# Editing a minibinder against a Bradyrhizobium nucleoside diphosphate kinase regulator

The target was the nucleoside diphosphate kinase regulator from Bradyrhizobium.

Target sequence: MHRDRTAEKRPPIAIDANHFAKLSALSLLTRGPIMEVCEYLREELDRAHVLPAETLRPDIVSLGSQVEFREEQTGTVQEIILVYPLDADITRRRVSVLTPVGAALLGLSVNQTISFHTRTGEKRELTVLKVRRAV

Starting binder sequence: MSEELLREVERLVEDVFREADREAREVAERGLEELKRKTGVDDWEIRQWIFIAAGYHGEMSEEEREEYLEDIRERVRQ

Co-folded model of the target and the binder:
């Protein structure tokens, strides 16, 4: 996973302290195909604004968020729930934060777009359309 | 961290890598129950490591699997 280097650097993400600690621990895995996702997460976590969970705006994508987004290359709209690997289940559209799509969505808000390249070199652009926080 | 825990985590990761995609998650779930029973350990981070392996099952080469196992070894030893 490679962030699009031609895009303006997005502002630091906001994340709650509990998820920050958990993601920081998981991002220490540094080998194999997960390496690029973990490297991206470490970079974002290093500059993140860490907040109490009750102060995080509900329109910011976090763990447990129900996210509707558009794949710009195809125009396809998808809806997923962003989860930790333990809870991933493609048949229920529960997508792990330790995947390229999941990591890219973390910290976005409505109308934000992120670009990245897959392991095969394919460019993907995702635009967040709707965010709902699990209550 | 005990040597018994390291051996059991390593064995479970290897078991997960041997299975087809759907079966890999079933192996992970049953193996984590057994690991808890054998070692008394029910660690959130270890559960994530195992399900990461299950989720990447068909996307790893043999070399990448060995690299992941080494990463796990380093984390458990710490």
């Amino acid at each position: 996973m490679h962030r699009d280097r031609t895009a303006e650097k997005r502002p630091p993400i906001a994340i709650d302290a509990n998820h920050f600690a958990k993601l920081s621990a998981l991002s220490l895995l540094t080998r194999g195909p997960i390496m690029e996702v973990c490297e991206y997460l470490r970079e974002e976590l290093d500059r993140a604004h860490v907040l109490p969970a009750e102060t995080l705006r509900p329109d910011i994508v976090s763990l447990g968020s129900q996210v509707e987004f558009r794949e710009e290359q195809t125009g396809t709209v998808q809806e997923i729930i962003l989860v930790y690997p333990l809870d991933a289940d493609i048949t229920r559209r529960r997508v792990s934060v330790l995947t390229p799509v999941g990591a890219a969505l973390l910290g976005l808000s409505v109308n934000q777009t992120i670009s990245f390249h897959t392991r095969t070199g394919e460019k993907r652009e995702l635009t967040v359309l709707k965010v709902r926080r699990a209550v | 961290m005990s040597e018994e825990l390291l051996r059991e985590v390593e064995r479970l990761v290897e078991d997960v890598f041997r299975e087809a995609d759907r079966e890999a998650r079933e192996v992970a779930e049953r193996g984590l129950e057994e690991l808890k029973r054998k070692t008394g350990v029910d660690d959130w981070e270890i559960r994530q490591w195992i399900f990461i392996a299950a989720g990447y099952h068909g996307e790893m080469s043999e070399e990448e699997r060995e690299e992941y196992l080494e990463d796990i070894r380093e984390r458990v030893r710490q």

All structures and outcomes here were computed, and none was confirmed by experiment.

## 1. G55D and D71E

Binder G55, in helix 3, had no steady contact, while D71, in helix 4, lay against target L29 and R31 and hydrogen-bonded to the backbone of T30 and R31. The variant was predicted to be a far stronger binder and became the current lead. D55 grazed target P85 and A88, E71 added a hydrogen bond to target T30, and binder R25 gained one to the target's P85 backbone. These bonds may have helped, but neither edit could be credited alone.

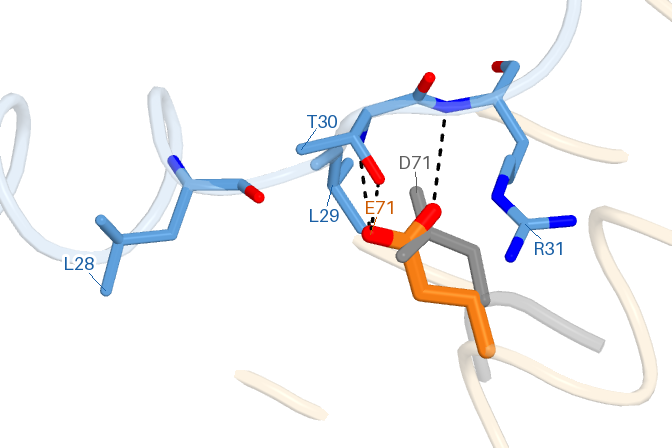
D71E beside target L28 to R31, with the old side chain gray, the new one orange and target residues blue. Throughout, dashed lines are the polar contacts of just the one model drawn; the text goes by what most predictions agree on, which may be fewer bonds.

## 2. Q48R and R75L

Q48, in helix 3, touched target L26 and L86 and hydrogen-bonded to the L86 backbone. R75, in helix 4, met target L28 and L29 and bonded to the L28 backbone. The edits made for a far worse predicted binder, with no reliable placement on the target. Arginine may have been too long and charged for a site between leucines, though either edit could have been responsible.

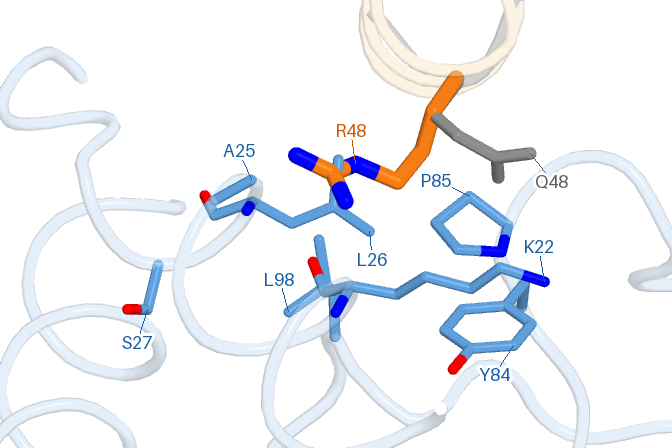
Q48R, overlaid on the earlier design's pose, near target L26, Y84 and P85.

## 3. E67D

E67, in helix 4, rested against target R31. The E67D variant was expected to bind about as strongly, and the current lead stayed. Aspartate kept both the contact and the negative charge, so the extra length was apparently unnecessary.

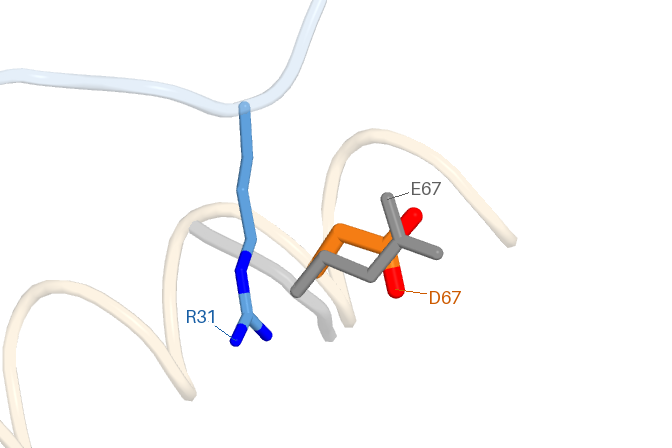
E67D beside target R31.

## 4. E45Q and E64I

E45, in helix 3, touched target A25, and E64, in helix 4, touched target G32. The variant was modelled as a much weaker binder and was dropped. Q45 still met target A25, I64 added target P33, and binder E71 gained a salt bridge to target R31. The contacts did not explain the loss.

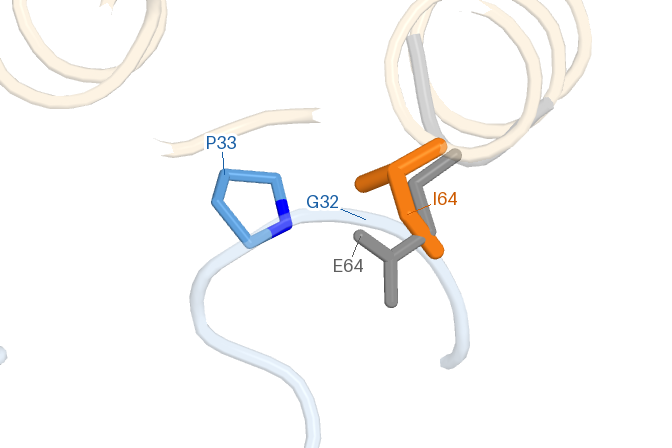
E64I beside target G32 and P33.

## 5. I52S, Y56F and E71D

In helix 3, I52 nestled among target I34, P85 and L98, while Y56 touched target P33 and I34 and hydrogen-bonded to the L98 backbone. E71 held the target's L29 to R31 loop. These edits made for a much worse predicted binder, whose position was uncertain. Serine offered little nonpolar surface and phenylalanine lacked tyrosine's hydroxyl, either of which may have mattered.

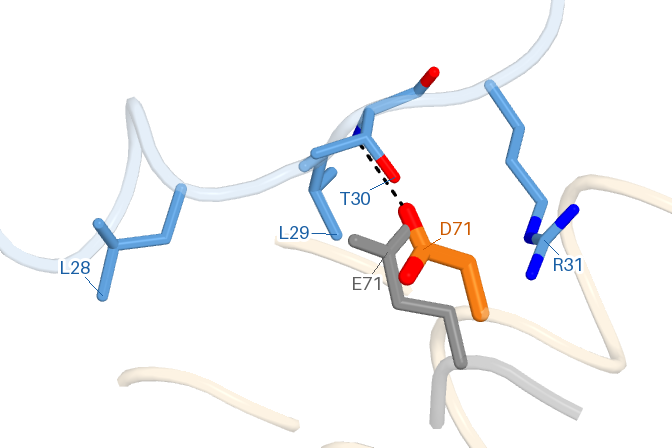
E71D beside target L28 to R31.

## 6. R25E and E71A

R25, in helix 2, hydrogen-bonded to the backbone of target P85, L86 and A88, and E71 bonded to target T30 and R31. The variant was expected to bind far less strongly, and no dependable complex emerged. Glutamate cannot donate hydrogen bonds to backbone carbonyls and alanine has no polar group, so both anchors may have been lost together.

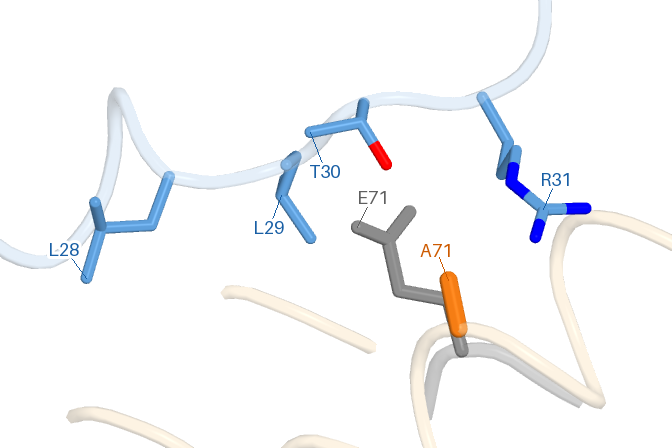
E71A, overlaid on the earlier design's pose, beside target L28 to R31.

## 7. R25A, E45T and Y56E

R25 gripped the target's P85 to A88 backbone, E45 touched target A25, and Y56 spanned target P33, I34 and L98. The variant was predicted to be a far weaker binder and could not be placed with confidence. Removing the arginine and putting a charge against a nonpolar patch were both plausible causes.

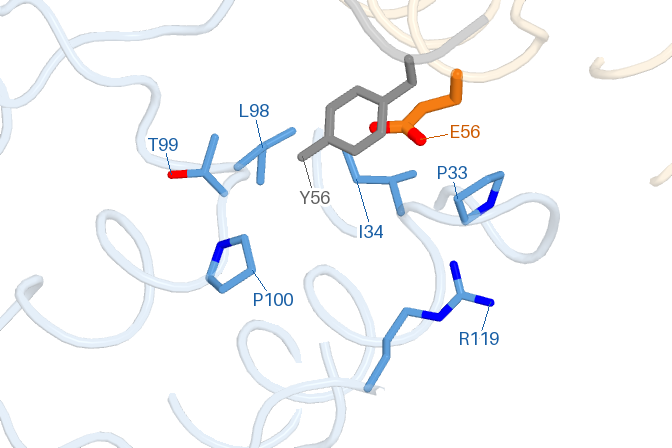
Y56E near target P33, I34 and L98.

## 8. E59R, M60A and E64L

E59, in helix 3, brushed target P33, M60 in the following loop lay against that proline, and E64 touched target G32. The edits made for a much worse binder in the prediction, with no settled binding mode. Lost cover over the proline, or a more positive surface near target R31 and R119, may have contributed.

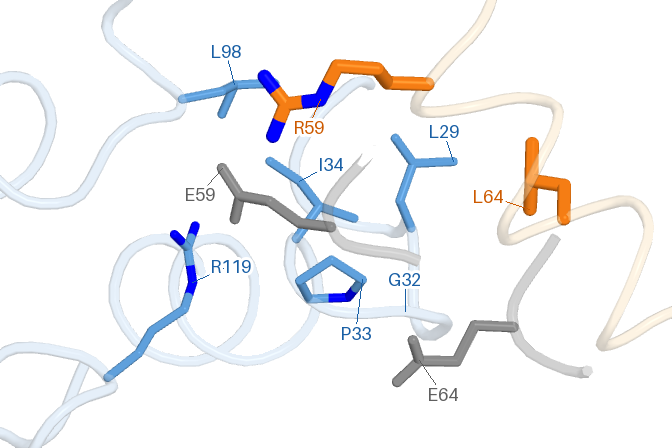
E59R and E64L, overlaid on the earlier design's pose, near target G32, P33 and R119.

## 9. R25Q and E67M

R25 bonded to the target's P85 to A88 backbone, and E67 touched target R31. The variant was computed to bind far less strongly. M67 kept its contact, but Q25 only skimmed target A88 and made none of arginine's hydrogen bonds. That loss was the likelier cause, although the charge removed at binder position 67 could also have counted.

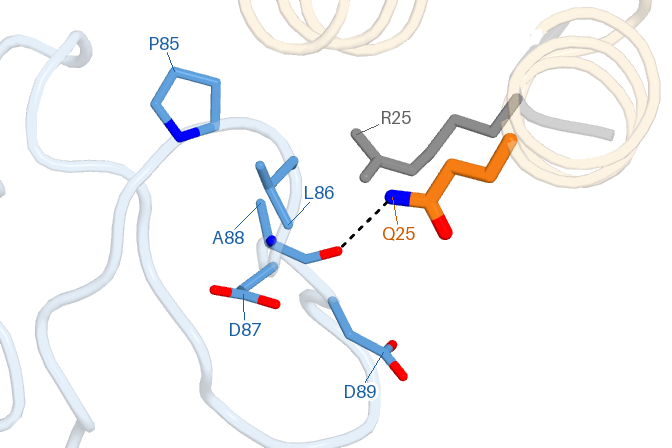
R25Q beside target P85 to D89.

## 10. R47W

R47, in helix 3, made only glancing contact with target L86. The variant was predicted to be about as effective a binder and was not kept. W47 found no steady partner, suggesting that this position lay too far out for a large ring to help.

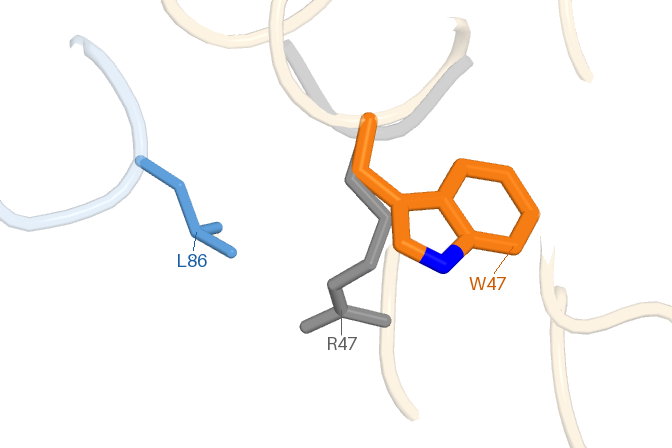
R47W near target L86.

## 11. Q48H

Q48 sat between target L26 and L86, hydrogen-bonded to the L86 backbone. Histidine made for a far worse predicted binder. It kept both leucine contacts and added target P85, but the hydrogen bond disappeared. The rigid ring probably could not reproduce the geometry of glutamine's amide.

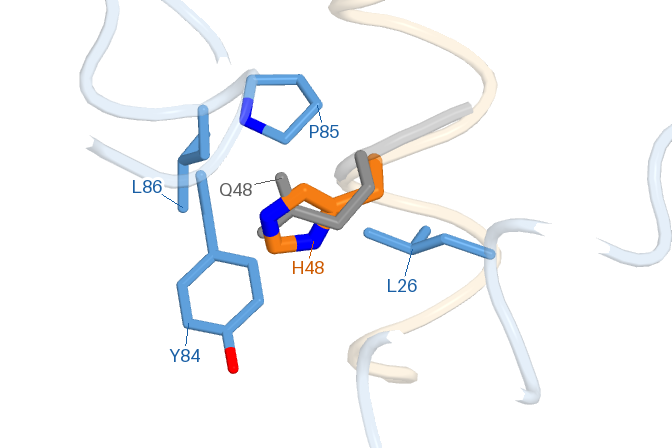
Q48H among target L26, Y84, P85 and L86.

## 12. W44E

W44, in helix 3, lay against target K22, L26 and Y84. The W44E variant was expected to bind much less strongly and had no trustworthy placement. Although glutamate might have paired with the lysine, it presumably could not replace the broad ring covering the leucine and tyrosine.

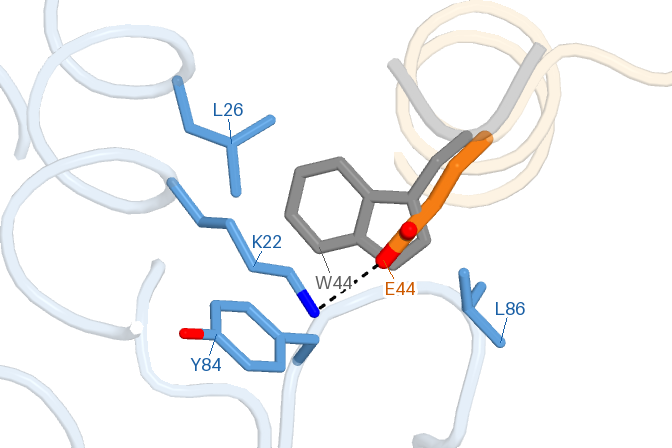
W44E near target K22, L26, Y84 and L86.

## 13. E45L

E45 touched target A25. The variant was modelled as a stronger binder and became the current lead. L45 kept that contact and also reached target L26, so a nonpolar side chain probably suited this face of the target helix better than a carboxylate.

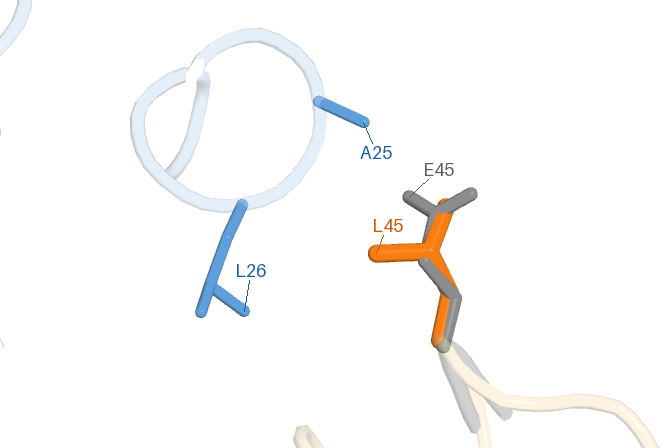
E45L beside target A25 and L26.

## 14. A20E, R47K and Y56W

A20, in a binder loop, had no steady contact, R47 brushed target L86, and Y56 touched target P33 and I34 while bonding to the L98 backbone. The edits made for a better predicted binder, and all were carried into the current lead. E20 and K47 added no contacts, whereas W56 kept tyrosine's interactions and reached target V37. A larger ring that could still donate a hydrogen bond was the likeliest explanation, though it was not tested alone.

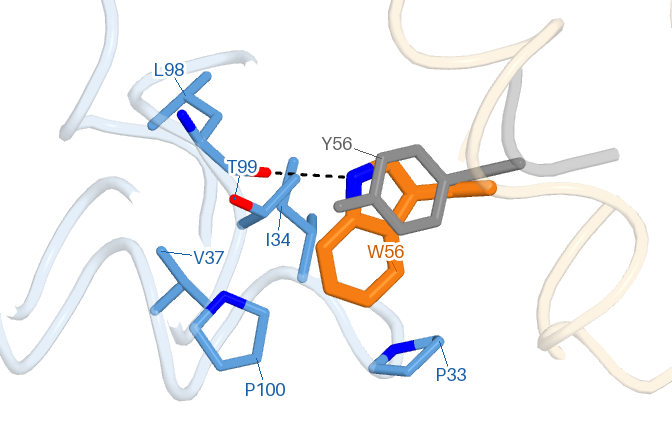
Y56W among target P33, I34, V37 and L98.

## 15. W44T, L45I and E71D

W44 covered target K22, L26 and Y84, L45 met target A25 and L26, and E71 held target L29 to R31. The variant was expected to bind far less strongly. T44 lost all steady contact, I45 kept leucine's partners, and D71 gave up some hydrogen bonding while gaining a salt bridge to target R31. Given the W44E result, the missing tryptophan was the main suspect.

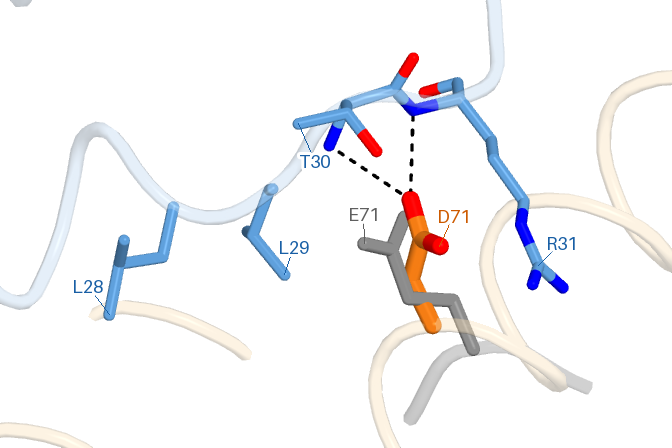
E71D beside target L28 to R31.

## 16. Q48L

Q48 still touched target L26 and L86 and bonded to the L86 backbone. The variant was predicted to be a much weaker binder, with its location unresolved. Leucine matched the nonpolar neighbors but had no hydrogen-bonding side chain, which, as with histidine, pointed to the importance of glutamine's amide.

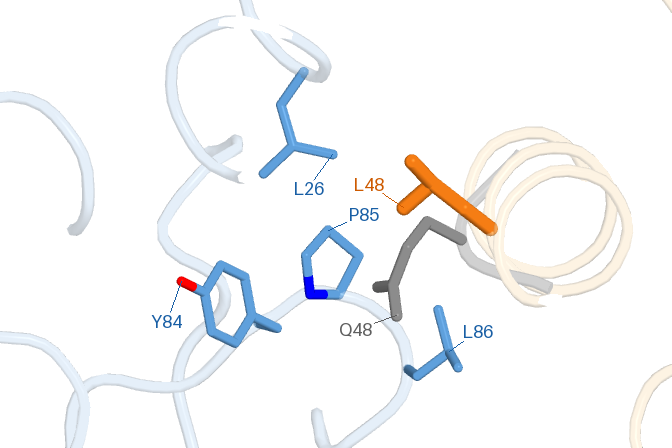
Q48L among target L26, Y84, P85 and L86.

## 17. I52T, E64D and R75K

I52 contacted target I34, P85 and L98, E64 touched target P33, and R75 bonded to the target's L28 backbone. The edits left predicted binding about unchanged and were not kept. T52 made only light contacts, D64 and K75 preserved their predecessors' roles, and binder E74 gained a salt bridge to target R31. Threonine's branched shape may have been an adequate substitute, or the other changes may have compensated.

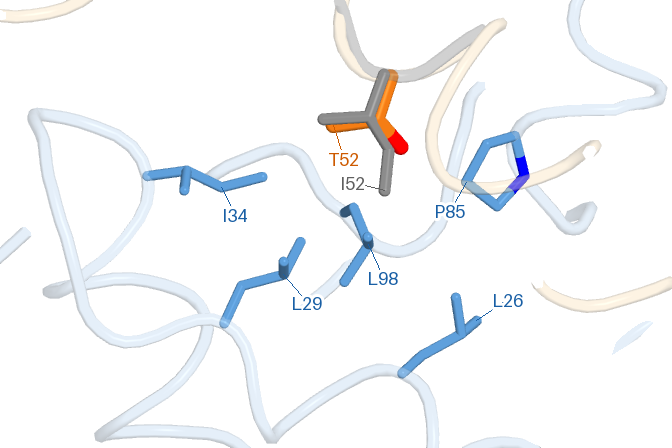
I52T among target L29, I34, P85 and L98.

## 18. F51G

F51, in helix 3, lay against target P85 and L86. The F51G variant was expected to bind about as strongly, so the current lead stayed. Glycine scarcely met those residues, but binder L32 now touched target L86, and binder R25 exchanged its backbone hydrogen bonds for a salt bridge to target D89. This rearrangement may have offset the missing ring.

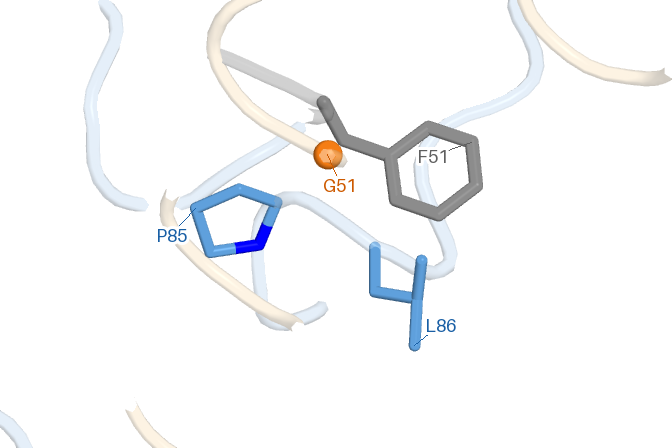
F51G beside target P85 and L86.

## 19. E64D, E71D and R75I

E64 touched target P33, E71 bonded to target T30 and R31, and R75 bonded to the target's L28 backbone. The variant was modelled as a roughly equal binder and was not adopted. D64 kept its contact, D71 retained glutamate's hydrogen bonds, and I75 lost arginine's bond but lay against target L28 and L29. Binder E74 again paired with target R31. Either acid thus seemed workable at position 71, which cautioned against crediting the first variant's gain to D71E alone.

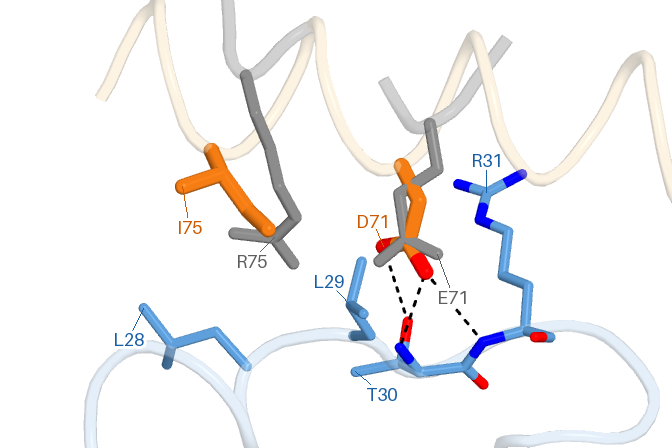
E71D and R75I beside target L28 to R31.

## What the predictions favor

The best design was variant 14, which carried A20E, E45L, R47K, G55D, Y56W and D71E and was predicted to bind far better than the start.

Final binder sequence: MSEELLREVERLVEDVFREEDREAREVAERGLEELKRKTGVDDWLIKQWIFIAADWHGEMSEEEREEYLEEIRERVRQ

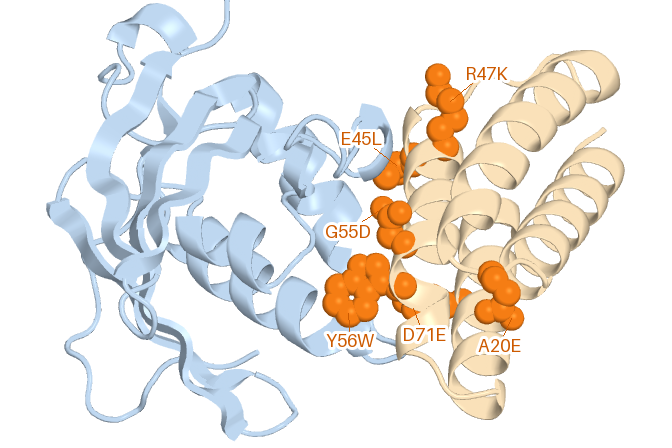
The final complex, with the target pale blue, the binder pale orange and side chains that differ from the start as orange spheres.

The predictions favored a helix 3 that covered the target's nonpolar surface while hydrogen-bonding to its backbone. Single edits gave the clearest evidence: tryptophan at binder position 44 over target K22, L26 and Y84, leucine at 45 against target A25 and L26, and glutamine at 48 bonded to target L86. Combined edits also supported arginine at 25 near target P85 to D89, an aromatic hydrogen-bond donor at 56 near target P33, I34 and L98, and an acid at 71 beside target T30 and R31. Aspartate at 55 arrived with the largest predicted gain, though its role remained unclear.

Binder positions 47, 51, 67 and 75 tolerated at least some change, as did I52T and E64D in combination. The predictions argued against replacing W44 or Q48, and more tentatively against removing R25, putting serine at 52 or a charge at 56, or making position 64 nonpolar.